# A nanobody against an IS200-like transposase domain

Our target was a transposase IS200-like domain-containing protein, possibly just one domain of it.

The target's sequence: MSDLIHDRTTVYSIGYHIVWSVKYRKDVLIGKVEKSLKQILIDIANEKEFIIKEMEIMSDSVHLFVSAKPKYSPSYIYKMLKGISGRRLFIKYPGLKKKLYKGHLWNLQTYVETVGHISEDTIERYIQDQKKK

The site was a largely helical surface and a neighbouring loop, mixing positively charged and hydrophobic side chains. The binder was a 120-residue nanobody.

Its starting sequence: QVQLQESGGGLVQAGGSLRLSCAASGSLSRDNIMGWYRQAPGKQRELVAAIDVDGITNYANSVKGRFTISRDNAANTVYLQMNSLKPEDTAVYYCNVGLFRGDVPEDEYWGQGTQVTVSS

Co-folded model of the target and the binder:
Amino acid sequence: MSDLIHDRTTVYSIGYHIVWSVKYRKDVLIGKVEKSLKQILIDIANEKEFIIKEMEIMSDSVHLFVSAKPKYSPSYIYKMLKGISGRRLFIKYPGLKKKLYKGHLWNLQTYVETVGHISEDTIERYIQDQKKK
Amino acid sequence: QVQLQESGGGLVQAGGSLRLSCAASGSLSRDNIMGWYRQAPGKQRELVAAIDVDGITNYANSVKGRFTISRDNAANTVYLQMNSLKPEDTAVYYCNVGLFRGDVPEDEYWGQGTQVTVSS
Repeated sequence: MSDLIHDRTTVYSIGYHIVWSVKYRKDVLIGKVEKSLKQILIDIANEKEFIIKEMEIMSDSVHLFVSAKPKYSPSYIYKMLKGISGRRLFIKYPGLKKKLYKGHLWNLQTYVETVGHISEDTIERYIQDQKKK
Repeated sequence: QVQLQESGGGLVQAGGSLRLSCAASGSLSRDNIMGWYRQAPGKQRELVAAIDVDGITNYANSVKGRFTISRDNAANTVYLQMNSLKPEDTAVYYCNVGLFRGDVPEDEYWGQGTQVTVSS
């Protein structure tokens, strides 16, 4: 096995606490809709290179801890999560739009708080530890 | 305004295949969902399949594994490949486009419908 020469390039991931609610606080995120929304958010994260570290879906709100590379602004992250999830829920539940005032699922406002960083050095140490076995 | 033109319907024997096409003209927002609905005589219109701009699909349980929806974003055209057709698939098939801004639905458009008849 050849020795790897490591470039000391550090890759940072930034963590965000993101919260948003259903418009008018309607209790629509229950049962099959809740389960579908969980899977939809996981799929979006995988497609967009976001990592969902924690997720809680309440009957009228979504609470996420998300990490992503610094090139992704927090507004890009929540716009993708909210926009795509709303559209995909309407695909899966065509009647949902008619149960909502003017078809609006999500409130415009989104709470976002920056919570931390994760460095590439942590990943490099994991790889190096595998070689020492 | 968006106008939808369906094509590809017709008469086919059970077990056969048809491919429906629907071309959208006019202004489509980037965030849209295209799909196919069907209505048999005496029944309510039902979703058959839908696809968003990213290629994410949803199918009615009755057509899963037999029908495939796809789209060409450059041509604003949606397709429905219908295999292993059964007499109960007989219906008028309607193209549908729903426009969105983010998660907010906007205008919705329907095609004129194309007849699919599956004989035994």

Numbering runs sequentially along each chain and follows no antibody scheme. Every structure and outcome you will meet was computed, and none was verified by measurement.

## 1. D31→L

We began in CDR1, where the binder's D31 lay against the target's R87 and formed a salt bridge with it. Carrying D31→L, the binder was predicted to interact more strongly than the starting design, and this mutant became the best design so far.

Leucine kept the packing without the charge pair, and the binder's D52 also lost its salt bridge to target R88. Arginine has a hydrocarbon stem, and covering it may have been worth more than pairing with its tip.

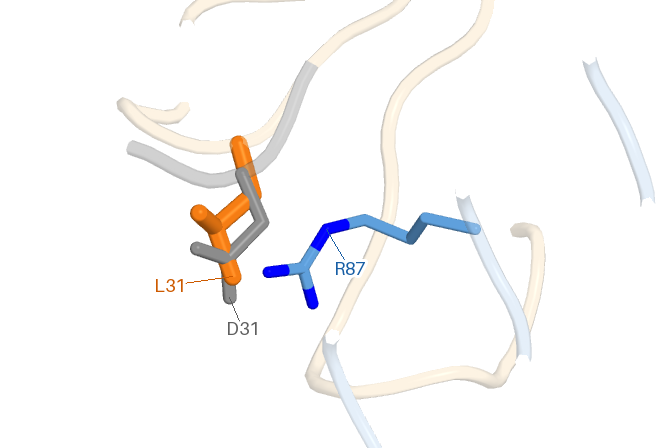
D31→L beside target R87, with the old side chain in gray, the new one in orange and the target in blue. Here and below, any dashes link polar atoms that lie close in one sampled model; the text goes by what most predictions agree on, which may be fewer bonds.

## 2. V104→H

In CDR3, the binder's V104 rested on the target's H104. Following V104→H, the binder was expected to hold the target far less tightly than the best design so far.

No reliable pose emerged, so we could only guess that a larger, polar ring fitted poorly where the compact valine had been.

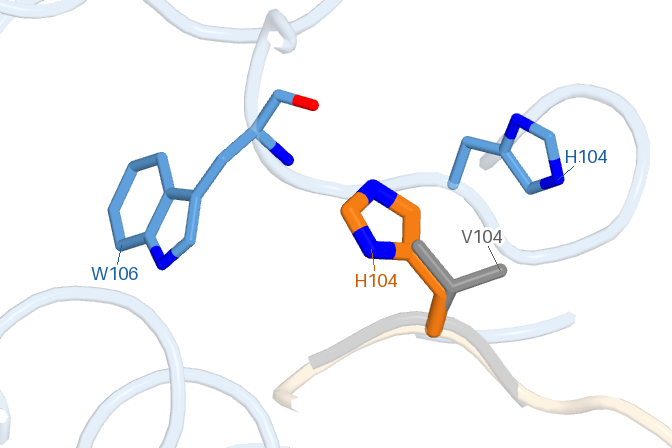
V104→H overlaid on the earlier pose, with target H104 and W106.

## 3. D103→Y

Next door, the binder's D103 packed against target G83 and W106. In our computational screen, D103→Y was predicted to weaken binding greatly.

Tyrosine kept those partners, reached target K82 and hydrogen-bonded to the backbone of target N107. So the contacts alone did not explain the loss; perhaps this spot suited a short, acidic side chain.

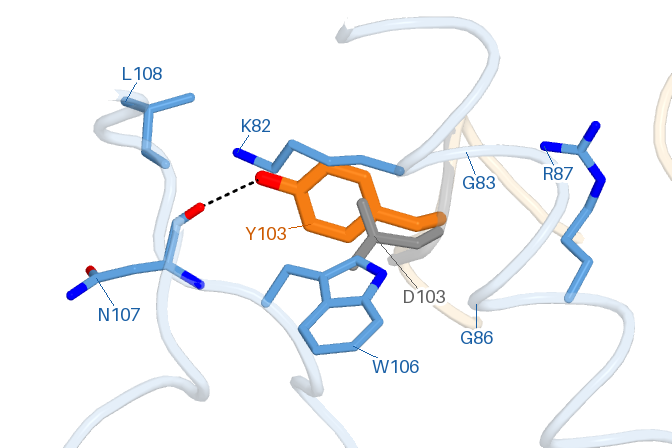
D103→Y among target K82, G83, W106 and N107.

## 4. P105→D

The binder's P105 sat against target K97 and G103. With P105→D, the modelled interaction was far weaker than that of the best design so far.

You might have expected aspartate to pair with the lysine, but the mutant could not be placed with confidence. Proline's ring probably supplied both a nonpolar surface and a constraint on the loop.

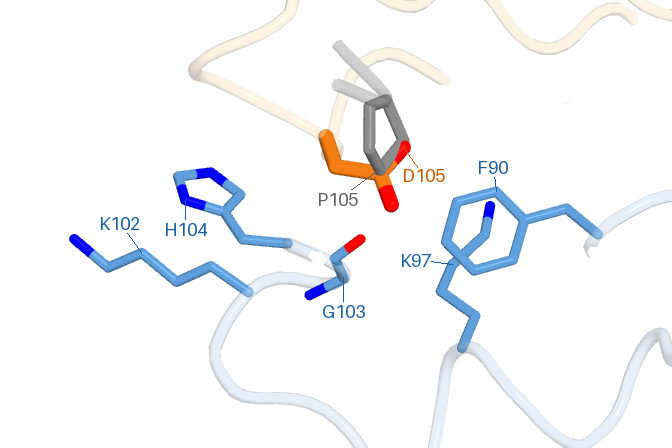
P105→D overlaid on the earlier pose, near target F90, K97 and G103.

## 5. D103→R

Back at the binder's D103, which lay on target G83 and W106, this replacement reversed the charge. After D103→R, the binder was predicted to bind much less tightly.

Its pose was uncertain. A long, positive side chain was plausibly unwelcome so near the target's K82 and R87.

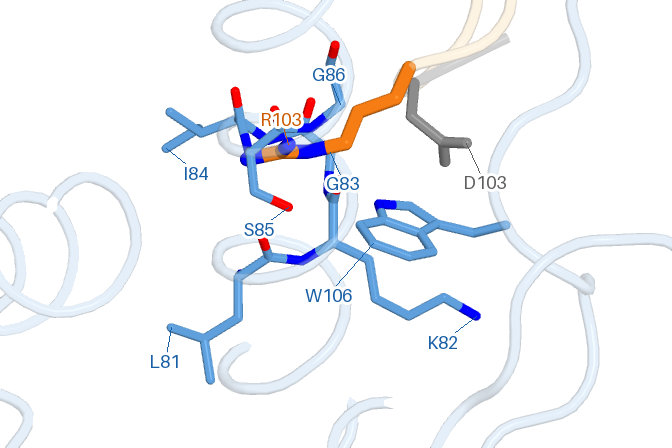
D103→R overlaid on the earlier pose, with target K82, G83 and W106.

## 6. F100→E

Also in CDR3, the binder's F100 packed against target R87 and F90. Our calculations predicted that F100→E would weaken binding severely.

They gave no trustworthy pose. Glutamate could in principle pair with arginine, but it likely could not replace an aromatic ring lying against both an arginine and a phenylalanine.

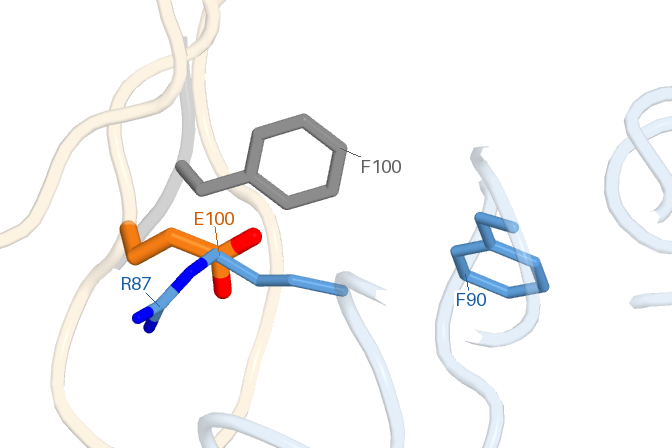
F100→E beside target R87 and F90.

## 7. I56→W

Over in CDR2, the binder's I56 leaned on target R88. Carrying I56→W, the binder formed a stronger predicted interaction, and this mutant, D31→L/I56→W, became the best design so far.

Tryptophan spread across target R88, I91 and K92. The binder's D52 regained its salt bridge to R88, while its D54 paired with target K48 but approached the like-charged E47. Binder N58 lost a hydrogen bond to the backbone of target I91, and binder F100 and P105 let go of target F90 and G103, respectively. The broad ring's coverage probably helped, though much shifted with it.

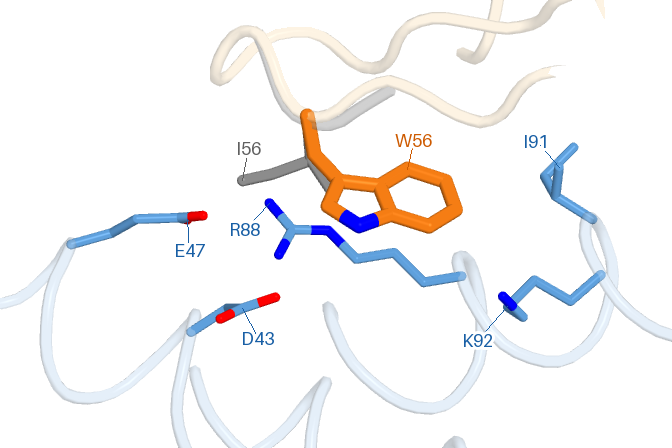
I56→W with target R88, I91 and K92, the old binder overlaid on the new pose.

## 8. D52→W

The binder's D52 now formed a salt bridge with target R88. Following D52→W, binding was expected to be far looser than for the best design so far.

The model did not settle on a convincing pose. Tryptophan removed the charge and added considerable bulk, and either could have been responsible.

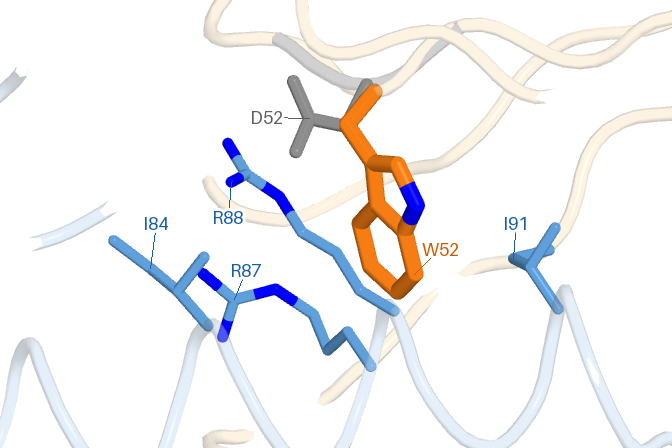
D52→W overlaid on the earlier pose, near target R87, R88 and I91.

## 9. D103→E

By this point, the binder's D103 touched target G83, G86 and W106, and hydrogen-bonded to the backbone of W106. In the screen, D103→E was predicted to weaken binding.

Glutamate kept the charge and the packing but lost the hydrogen bond. One extra methylene may have spoiled the geometry, suggesting that length mattered as well as charge.

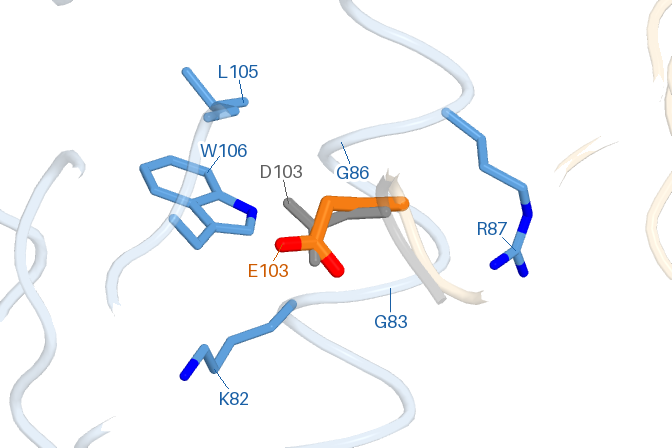
D103→E against target G83, G86 and W106.

## 10. D103→G

This mutant removed the same binder side chain altogether, the one packed on target G83, G86 and W106 and bonded to the W106 backbone. With D103→G, the computed interaction was weaker than that of the best design so far.

Glycine only grazed target G83, G86, R87 and F90, although binder P105 recovered its contact with target G103. The short aspartate apparently contributed a fit of its own, and omitting it seemed less costly than substituting tyrosine or arginine.

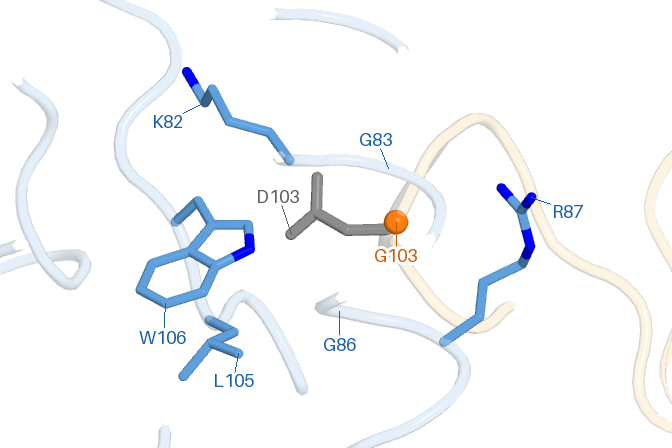
D103→G near target G83, G86, R87 and W106.

## 11. D52→Y

We returned to the binder's D52 and its salt bridge with target R88. After D52→Y, the binder was predicted to grip far less tightly.

As with tryptophan, there was no dependable pose. Remember that D31→L had improved the prediction while losing this very bridge, so crowding by the rings may have mattered as much as the missing charge.

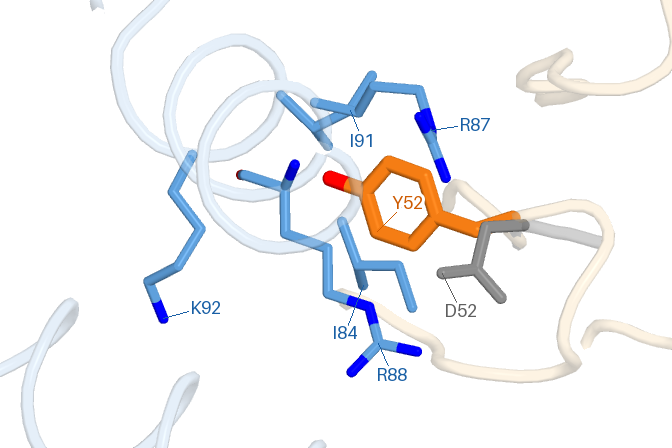
D52→Y overlaid on the earlier pose, near target R87, R88 and I91.

## 12. G102→P

The binder's G102 used its backbone to hydrogen-bond with target R87. G102→P was predicted to weaken binding sharply.

The pose shifted, leaving proline just brushing target L108. Binder D103 lost its hold on target G83 and W106, while binder L31 and F100 picked up target M80 and G83, respectively. Proline restricts backbone angles and has no amide hydrogen, so it probably disrupted the loop shape that presented the hydrogen bond.

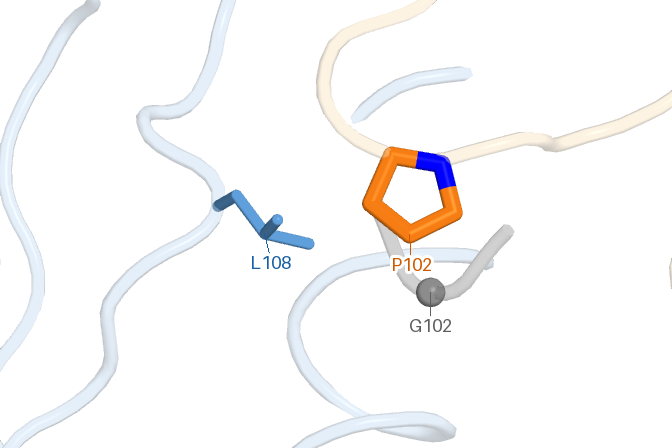
G102→P with target L108, the old binder overlaid on the new pose.

## 13. A50→G

In CDR2, the binder's A50 made only glancing contact with target I91. Carrying A50→G, the binder formed a far stronger predicted interaction, and the replacement joined D31→L/I56→W in the best design so far.

Glycine itself still hardly touched I91. But the binder's framework residues Y37 and L47 now packed on target P94, and its N58 on target K92. Binder I33, D54 and W56 gave up contacts with target R87, K48 and K92, respectively. Removing a methyl group may have let the framework settle closer to the target.

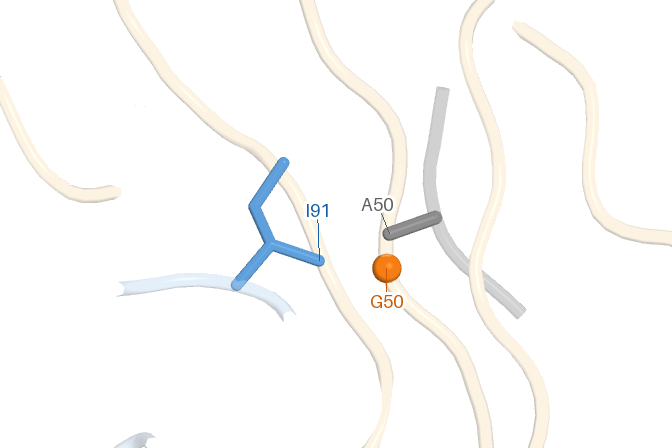
A50→G beside target I91.

## 14. N58→D

The binder's N58 now lay against target K92. Following N58→D, the binder was expected to bind about as tightly as the best design so far, so the replacement was not kept.

Aspartate preserved the packing and added a salt bridge to K92. The cost of stripping water from the charges may have cancelled that benefit.

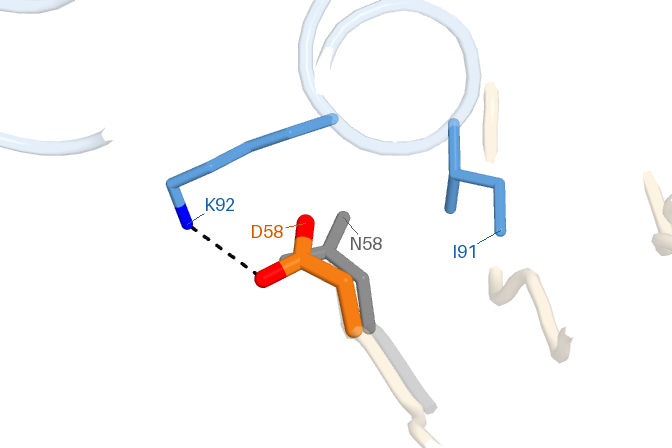
N58→D beside target I91 and K92.

## 15. I33→M

In CDR1, the binder's I33 packed on target I91. Our screen predicted that I33→M would weaken binding substantially.

Methionine touched the same residue, so the contacts offered no explanation. Possibly the rigid, branched isoleucine fitted better than a flexible chain.

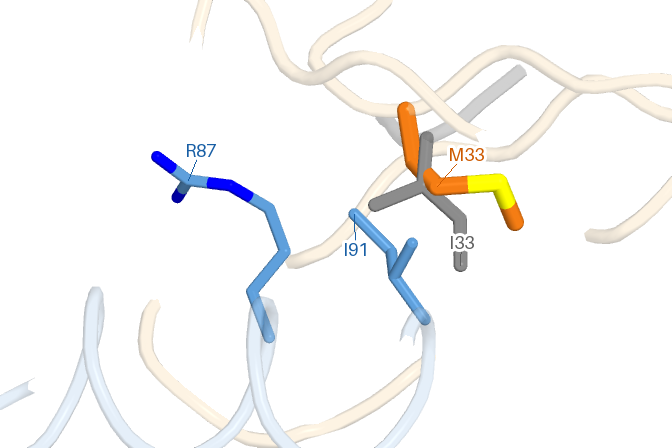
I33→M near target R87 and I91.

## 16. N58→K

Again we came to the binder's N58, resting on target K92. With N58→K, the modelled interaction was far weaker than that of the best design so far.

Lysine packed on both I91 and K92 of the target, but brought positive charge to an already positive neighbour. Repulsion was a likely cause, since the neutral and acidic residues had fared alike.

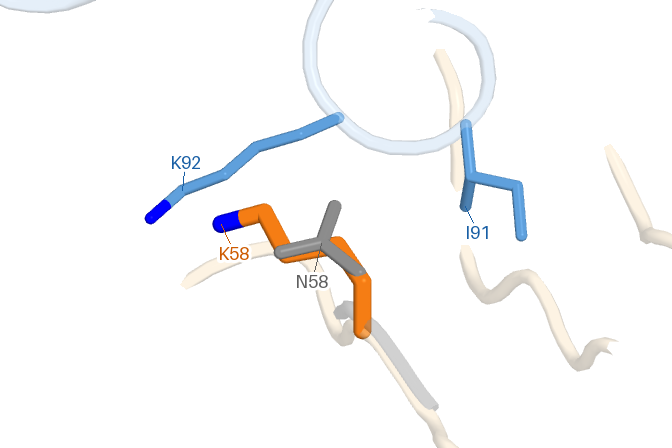
N58→K beside target I91 and K92.

## 17. G102→D

This mutant added a side chain to the binder's G102, whose backbone bonded to target R87. After G102→D, predicted binding was about as tight as for the best design so far, and glycine stayed.

The backbone hydrogen bond survived, and no salt bridge appeared. Taken with the proline mutant, this suggested that the position could accept a side chain provided the backbone contact remained.

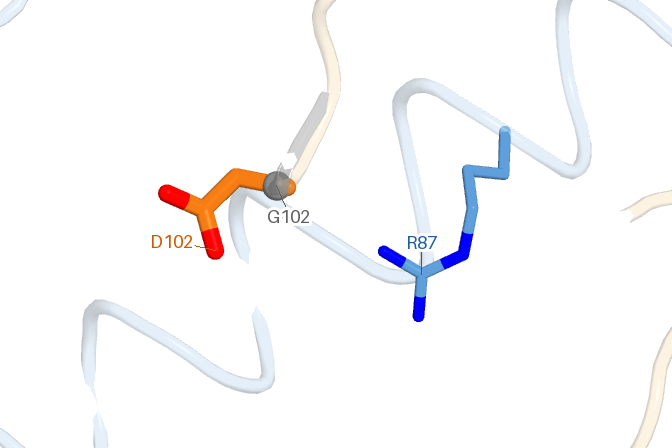
G102→D beside target R87.

## What this target wanted

The overall best design carried D31→L/A50→G/I56→W. It was predicted to bind far more strongly than the starting design, with a confidently modelled interface.

Its sequence: QVQLQESGGGLVQAGGSLRLSCAASGSLSRLNIMGWYRQAPGKQRELVAGIDVDGWTNYANSVKGRFTISRDNAANTVYLQMNSLKPEDTAVYYCNVGLFRGDVPEDEYWGQGTQVTVSS

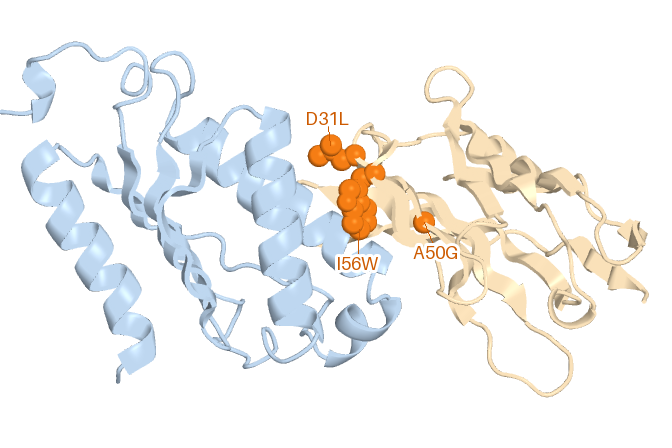
The final complex, with the target in pale blue, the binder in pale orange and the changed positions as orange spheres.

So what should you take away? The predictions favored hydrophobic cover for the target's helical surface: the binder's L31 on R87, its branched I33 on I91, its aromatic F100 on R87 and F90, and its broad W56 on I40, R88 and I91. They favored glycine at binder position 50, probably because it made room for framework Y37 and L47 to reach target P94.

In CDR3, they favored a backbone at position 102 able to bond with target R87, and a short aspartate at 103 bonded to the backbone of target W106. They also preferred the compact V104 against target H104, and P105 against target F90, K97 and G103.

Acidic residues had their places, with binder D52 paired to target R88 and binder E108, never varied, paired to target K97. Binder position 58 took asparagine or aspartate about equally well. But adding acids to this positive site brought no predicted gain, and was very costly at binder positions 100 and 105. The predictions also argued against positive charge at binder positions 58 and 103, bulky rings at 52, 103 and 104, methionine at 33, and proline at 102.